Substitutions in a nanobody designed against 5-carboxymethyl-2-hydroxymuconate isomerase

The target is 5-carboxymethyl-2-hydroxymuconate isomerase from Endozoicomonas montiporae: MPHLIIDYSSNLEPHADFNELFESVQGYIEQSSLFPLTGLRCRAFASDHHHITSGDSQYAYVHVNFRIGAGRTVEQLKQSGEAINRLLLDWLEPVNTRGQIICALSFEITQIDSGLSWKHNPVRAHMARH

The starting nanobody, numbered sequentially rather than by an antibody scheme: QVQLQESGGGLVQAGGSLRLSCAASGSGATGLETGWYRQAPGKEREFVAAILLVGTTNYADSVKGRFTISRDNAKNTVYLQMNSLKPEDTAVYYCAVSKGPRGDKRYWGQGTQVTVSS

Predicted complex (target, then binder):
Amino acid sequence: MPHLIIDYSSNLEPHADFNELFESVQGYIEQSSLFPLTGLRCRAFASDHHHITSGDSQYAYVHVNFRIGAGRTVEQLKQSGEAINRLLLDWLEPVNTRGQIICALSFEITQIDSGLSWKHNPVRAHMARH
Amino acid sequence: QVQLQESGGGLVQAGGSLRLSCAASGSGATGLETGWYRQAPGKEREFVAAILLVGTTNYADSVKGRFTISRDNAKNTVYLQMNSLKPEDTAVYYCAVSKGPRGDKRYWGQGTQVTVSS
């Protein structure tokens, strides 16, 4: 952990570069030293059936959840949220400026209960050898 | 695309001060790193100062203690306060934004001339 979990309306797909977003979030993780890079998991899921506001087909959404373990202060979480939110807004700026679709953003952080979490991370061991 | 506009350059006497501004247009030109670079005639472009997304600052040894980089997120603007200027600080100063984790995907401003007379 952390996980970056995205669901979005499928009409966003041709307008946004998710790999570019994921690279920028990786850069944030490396700069912050608040979260282990070895635990970073980014993924995005398209919704083919969706209705945004009035249902106009030019409307799109992206929903982002940054899911993390315990051990950070509220101030650290707020700083992380502000940094990631700026990256998300920057990533969507060209989409909304071009205006072929209008994409709404929602973003939150979810902290999990450490007593209800189980992990197996062979990626960490592999990175240490290479 | 990100467009960067530098301002605040000019002619100043040695020992003087200038404040450079780098304004991002196109709203939300947020990167992983925003920095200042400079190029004197006949020289390679060199690093001056940078501010990371998380707020960490880095400086070239030649400017430490004299230059200060800062950021105003509300204005999408990064500043370079240059104090105790020396003739060797004379250069074109460029603002750059890096969007990749390795300092790649870099976007450059057009530059602003700083001239320090002795």
């Amino acid at each position: 952990m952390p996980h970056l979990i995205i669901d979005y309306s499928s009409n966003l797909e041709p307008h946004a570069d998710f790999n570019e977003l994921f690279e920028s979030v990786q850069g944030y993780i490396e700069q912050s030293s608040l979260f282990p890079l070895t635990g970073l998991r980014c993924r995005a899921f398209a919704s083919d059936h969706h209705h945004i506001t009035s249902g106009d087909s030019q409307y799109a959404y992206v929903h982002v959840n940054f899911r993390i373990g315990a051990g950070r202060t509220v101030e650290q979480l707020k700083q992380s949220g502000e940094a990631i939110n700026r990256l998300l807004l920057d990533w969507l700026e060209p989409v909304n400026t071009r205006g072929q679709i209008i994409c709404a953003l929602s973003f939150e952080i979810t902290q999990i209960d450490s007593g209800l979490s189980w992990k197996h991370n062979p990626v960490r061991a592999h990175m240490a050898r290479h | 695309q990100v467009q960067l506009q530098e301002s605040g350059g000019g002619l100043v006497q040695a020992g003087g001060s200038l404040r450079l501004s780098c304004a991002a247009s196109g709203s939300g030109a947020t990167g992983l790193e925003t920095g200042w670079y400079r190029q004197a005639p006949g020289k390679e472009r060199e690093f001056v100062a940078a501010i990371l997304l998380v707020g960490t600052t880095n400086y070239a040894d030649s400017v430490k203690g004299r230059f200060t980089i800062s950021r105003d997120n509300a204005k999408n603007t990064v500043y370079l306060q240059m104090n105790s200027l020396k003739p060797e600080d004379t250069a074109v100063y460029y603002c750059a934004v890096s969007k990749g984790p390795r300092g790649d995907k870099r976007y450059w401003g057009q530059g602003t001339q700083v001239t320090v007379s002795s």

All structures here are computed, so read every effect on binding as a prediction, not a measurement.

Round 1. K105G removes a CDR3 lysine that forms a salt bridge with target E23. The predicted effect on binding is unfavorable. Glycine makes no lasting contact, and the lost charge pair is the likely cost. The starting sequence remains the working design.

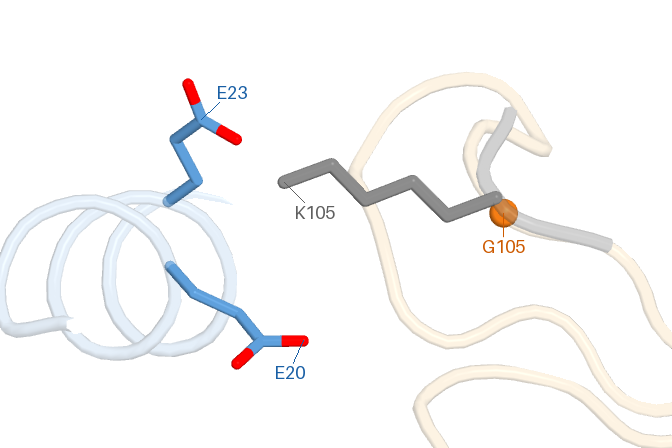
K105G near target E20 and E23, with the old side chain in gray, the new one in orange and target residues in blue. Each close-up shows one of several predicted models, with close polar atoms joined by dashes; the text counts only contacts that most of the models share.

Round 2. G100L adds a side chain at a CDR3 position with no regular target contact. This variant is predicted to match the working design. The leucine rests against target E20 and S24, while binder K105 switches its salt bridge from target E23 to E20. Hydrophobic contact with such polar residues may be worth little, and the glycine stays.

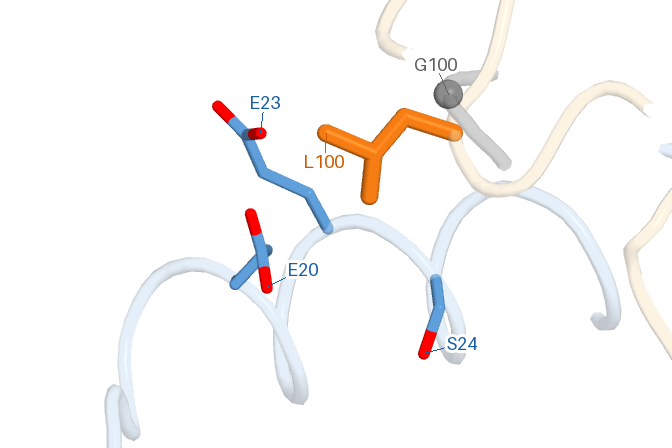
G100L with target E20, E23 and S24.

Round 3. L53I changes a CDR2 leucine that lies against target Y28, A83 and L87 and hydrogen-bonds through its backbone to target Q31. In the model, this appears to impair binding. Isoleucine keeps everything except the Y28 contact. It branches closer to the backbone, which probably fits this hydrophobic patch less well despite the identical volume. Leucine is retained.

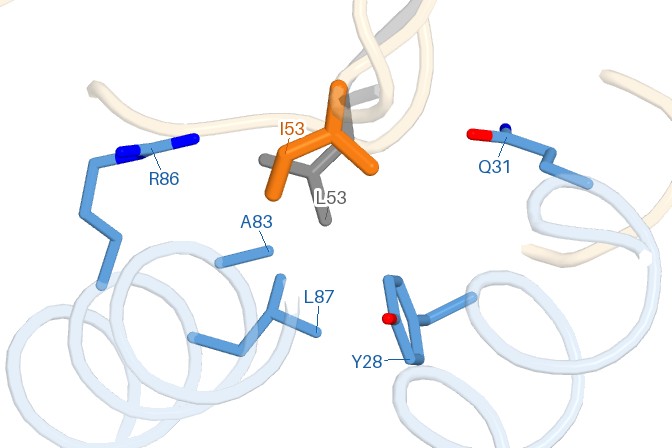
L53I with target Y28, Q31, A83, R86 and L87.

Round 4. G28V in CDR1 and G100T in CDR3 come together. The first glycine only grazes target D90, and the second has no consistent partner. The pair is likely an improvement in predicted binding and enters the working design. Both new side chains meet the target only lightly, V28 at D90 and T100 at E23. Elsewhere, binder G31 gains a backbone hydrogen bond to target D90, binder P101 reaches target G27, and binder R71 no longer sits near the like-charged target R86, although the salt bridge from binder K105 to target E23 is lost. The loops may be settling differently, but neither substitution can be credited alone.

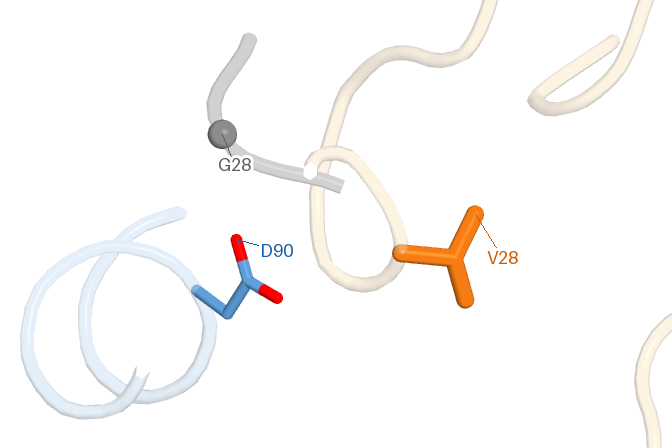
G28V beside target D90, with the old binder laid onto the new pose.

Round 5. L32F enlarges a CDR1 leucine that now contacts target S24, G27, Y28 and L87, with a backbone hydrogen bond to target Q31. Of the two, the working design is by far the better predicted binder, so it stays. Phenylalanine loses Y28, and nearby binder T30 loses its contact with target R86 and its backbone bond to D90. A new salt bridge from binder K99 to target D90 does not compensate. The rigid ring probably displaces CDR1 from a site that suits leucine.

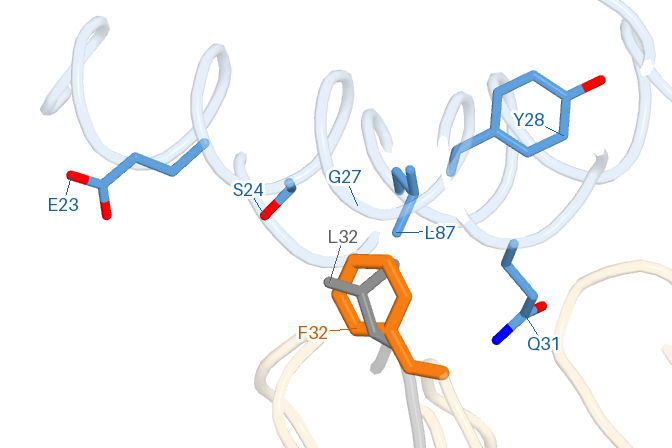
L32F with target S24, G27, Y28, Q31 and L87.

Round 6. T34K replaces a CDR1 threonine that has no lasting contact with the target. Relative to the working design, it seems to favor complex formation in the model, and it is carried forward. The lysine finds no partner either, though framework N73 of the binder gains a backbone hydrogen bond to target R86. Extra positive charge may suit this acidic surface, but the contacts offer no direct explanation.

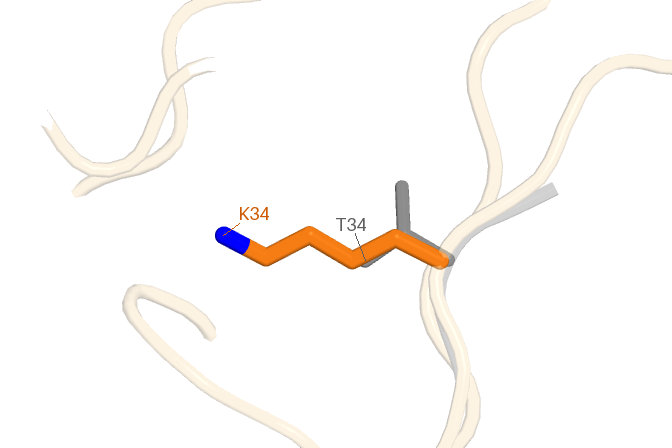
T34K, with no target residue close enough to be drawn.

Round 7. L52Q puts a polar side chain in place of a CDR2 leucine that leans on target Q31. The predicted effect is neutral. Glutamine keeps the same contact, which suggests that this position need not be hydrophobic. The working design keeps its leucine.

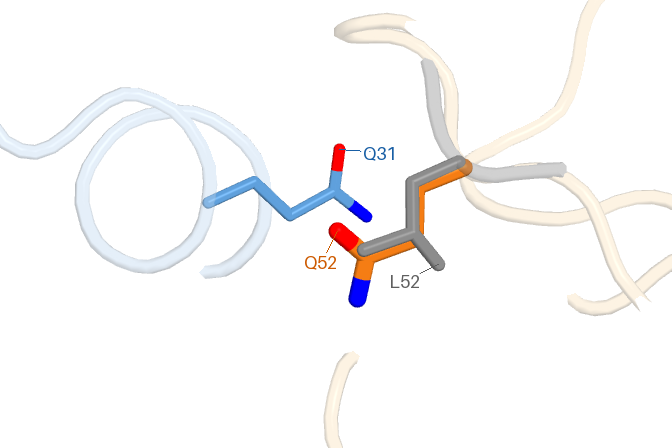
L52Q beside target Q31.

Round 8. L53H returns to the CDR2 leucine that sits against target Y28, A83 and L87. The histidine variant is predicted to underperform the working design by a wide margin and is dropped. It gains a hydrogen bond to the backbone of target A83 and a contact with R86, but loses Y28, just as isoleucine did. Placing a polar ring on a hydrophobic patch probably adds to that cost, more than a new hydrogen bond can repay.

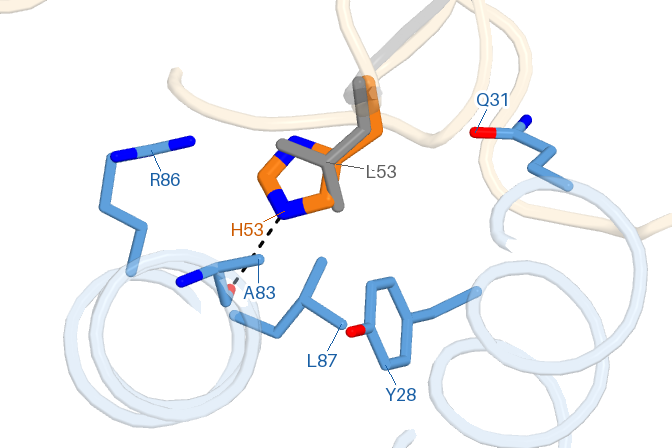
L53H with target Y28, Q31, A83, R86 and L87.

Round 9. T100L swaps out the CDR3 threonine that brushes target E23. It appears to have no real effect on predicted binding. Leucine contacts target E23 and S24, and salt bridges form from binder R102 to target E30 and from binder K105 to target E20. As in round 2, added contacts bring no gain, and they do not reveal why. Threonine stays.

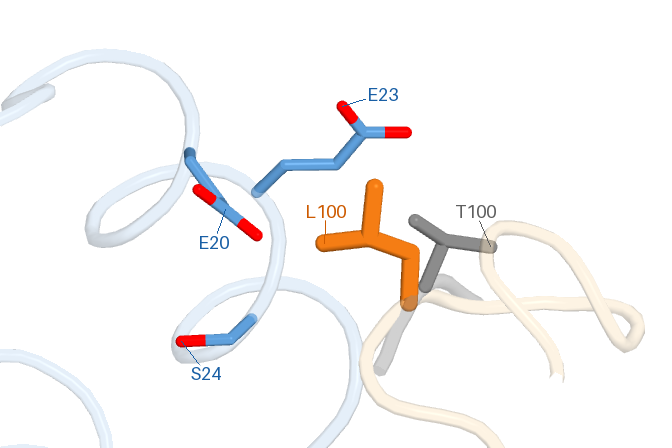
T100L with target E20, E23 and S24.

Round 10. G26Y places a large ring where a CDR1 glycine skims target D90 and E93. By prediction, this is likely a major setback, and it is discarded. The tyrosine lies against E93, but the rest of CDR1 suffers: binder S27 leaves target P94, binder G31 loses its bond to target D90, and binder L32 leaves target Y28. The loop may need glycine's small size or backbone freedom to hold its shape.

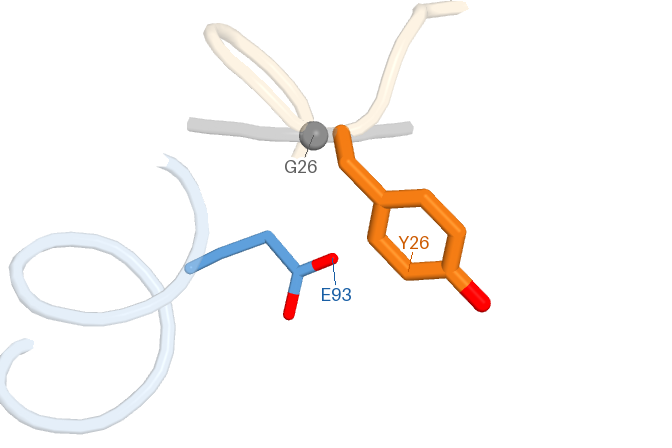
G26Y beside target E93.

Round 11. G31H changes the CDR1 glycine whose backbone hydrogen-bonds to target D90. Between the variant and the working design, the prediction strongly prefers the working design. The variant cannot be placed on the target reliably, so its contacts cannot be read. A plausible explanation is that a backbone this close to the target leaves no room for histidine. Glycine is kept.

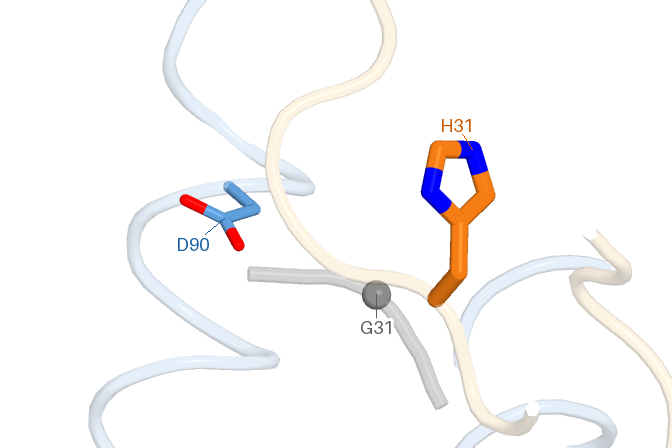
G31H with target D90.

Round 12. T30I removes the hydroxyl from a CDR1 threonine that touches and hydrogen-bonds to target R86, while its backbone bonds to target D90. In the model, this seems to disfavor complex formation, so threonine remains. Isoleucine contacts both residues and keeps the backbone bond, but the hydrogen bond to R86 goes, as does the one from binder N73. A small polar side chain probably suits these charged neighbors better.

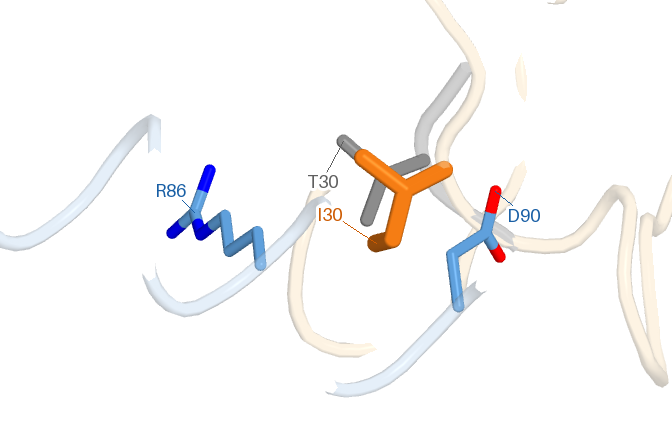
T30I with target R86 and D90.

Round 13. Y107F takes the hydroxyl off a CDR3 tyrosine that only just reaches target E20. The computed effect on binding is neutral. Phenylalanine has no regular target contact, so the original touch presumably contributes little. The substitution is not carried forward.

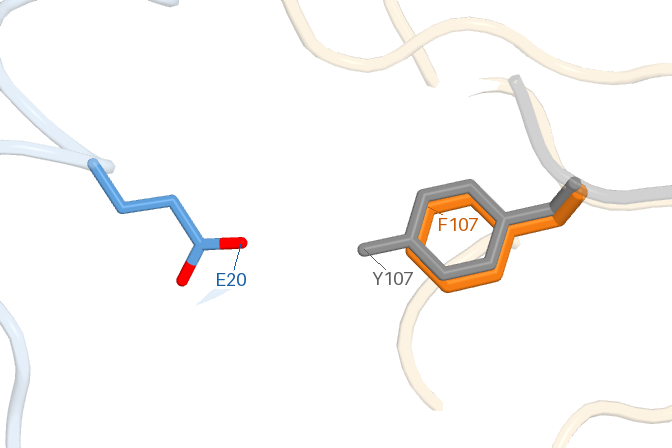
Y107F near target E20.

Round 14. T100D introduces a negative charge at the CDR3 threonine that lightly meets target E23. The resulting binder is expected to perform about as well as the working design, which is unchanged. Aspartate also just grazes E23, and binder N73 loses its backbone bond to target R86. Two acids might repel, but the contact is perhaps too marginal to matter.

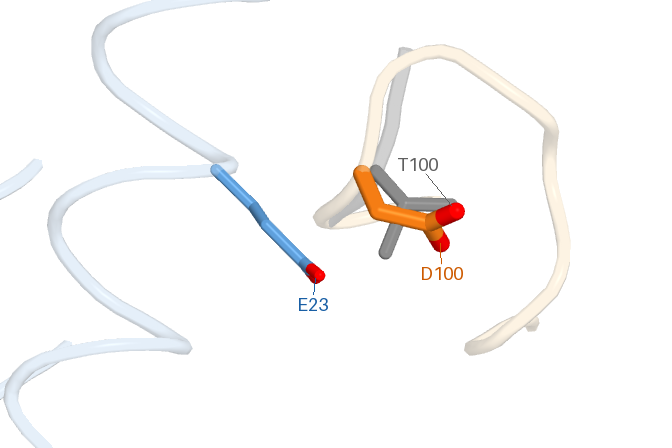
T100D beside target E23.

Round 15. V54H replaces a CDR2 valine that nestles against target Y28, Q31 and S32, with a backbone bond to Q31. It appears to weaken predicted binding and is set aside. Histidine reaches target L34 and adds a backbone hydrogen bond to target Q79, but gives up Y28. Compact hydrophobic contact with that tyrosine is probably worth more than the wider reach.

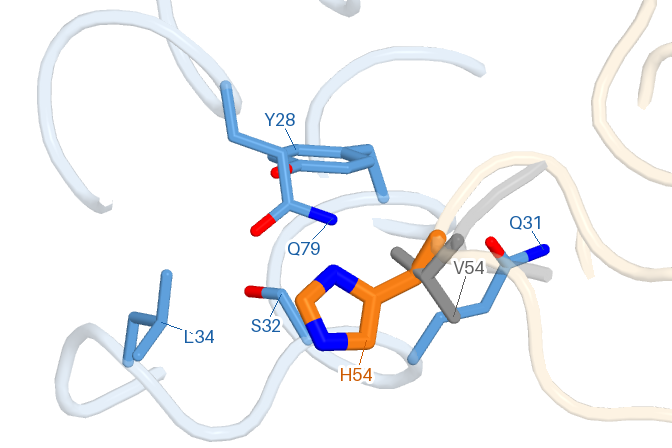
V54H with target Y28, Q31, S32, L34 and Q79.

Round 16. D104G removes a CDR3 aspartate with no persistent target contact. This is likely an improvement in modeled binding, and it joins the working design. Glycine makes no contact either, but its neighbors engage: binder T100 settles against target E23, binder R102 pairs with target E30, and binder K105 pairs with target D17. Binder N73 loses its backbone bond to target R86. Less repulsion from the acidic surface, a freer loop, or both could explain the gain.

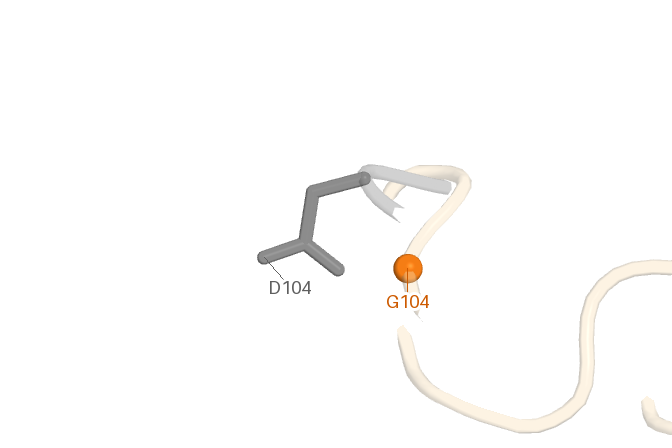
D104G, with no target residue near enough to be drawn.

Round 17. R102S shortens the CDR3 arginine that now forms a salt bridge with target E30. Of the two, the working design is the better predicted binder and is retained. Serine holds no target contact, and binder K105 no longer rests against target E20. As in round 1, removing a basic side chain from an acidic partner is the likely cost.

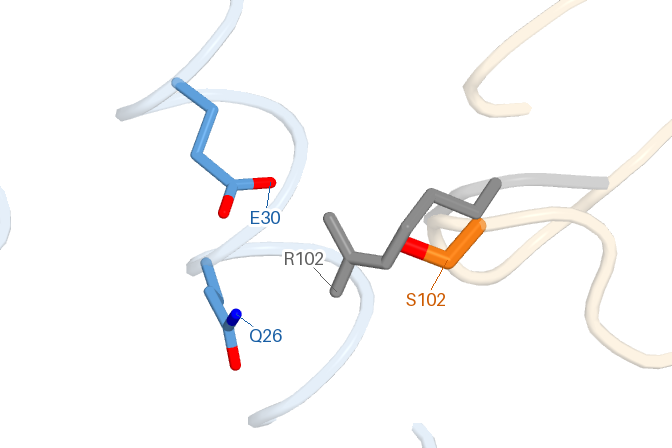
R102S with target Q26 and E30.

Round 18. K99N replaces a CDR3 lysine that forms a salt bridge with target E20. Relative to the working design, it seems to strongly disfavor complex formation in the model, and it is not kept. Asparagine only skims target S24 and L87. The losses extend to all three loops, as binder G31 parts from target D90, binder L53 from target Y28, and binder K105 from target D17. The lysine may therefore help position the whole binder.

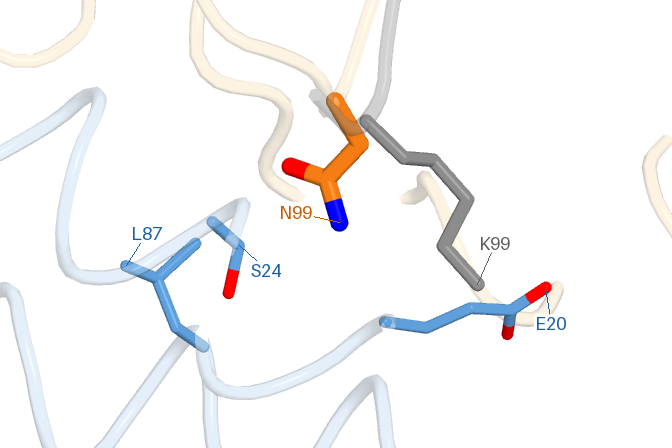
K99N with target E20, S24 and L87.

The best design overall carries G28V, T34K, G100T and D104G. It is predicted to bind far better than the starting nanobody, and its interface is modeled with confidence.

Its sequence is: QVQLQESGGGLVQAGGSLRLSCAASGSVATGLEKGWYRQAPGKEREFVAAILLVGTTNYADSVKGRFTISRDNAKNTVYLQMNSLKPEDTAVYYCAVSKTPRGGKRYWGQGTQVTVSS

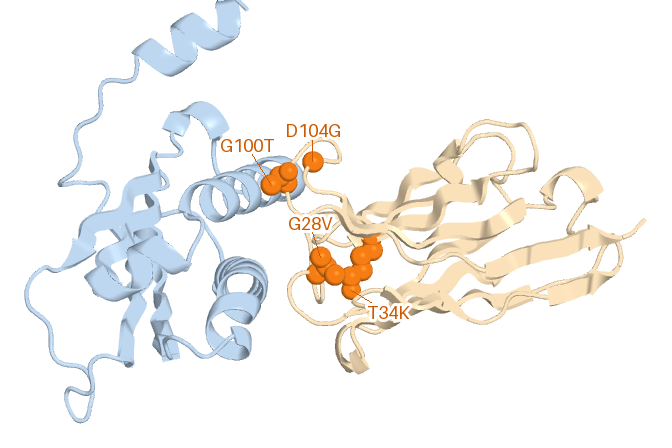
The final complex, with the target in pale blue, the binder in pale orange and side chains that differ from the start as orange spheres.

The predictions favor a hydrophobic center made of binder L32, L53 and V54. Together these cover target Y28, A83 and L87, and each makes a backbone hydrogen bond to target Q31. Keep the two leucines and the compact valine, since every replacement tried there loses Y28 and lowers predicted binding.

Around target R86, D90 and E93, the models prefer a small polar threonine at binder position 30 and glycines at 26 and 31, where rings fare especially poorly. Facing target D17, E20, E23 and E30, they favor long basic side chains at binder positions 99, 102 and 105, with glycine rather than aspartate at 104 and lysine at 34, although neither of those last two holds a direct contact. Binder positions 52, 100 and 107 tolerate the changes tried. Avoid crowding CDR1, removing the positive charges of CDR3, or trading contact with target Y28 for an extra hydrogen bond.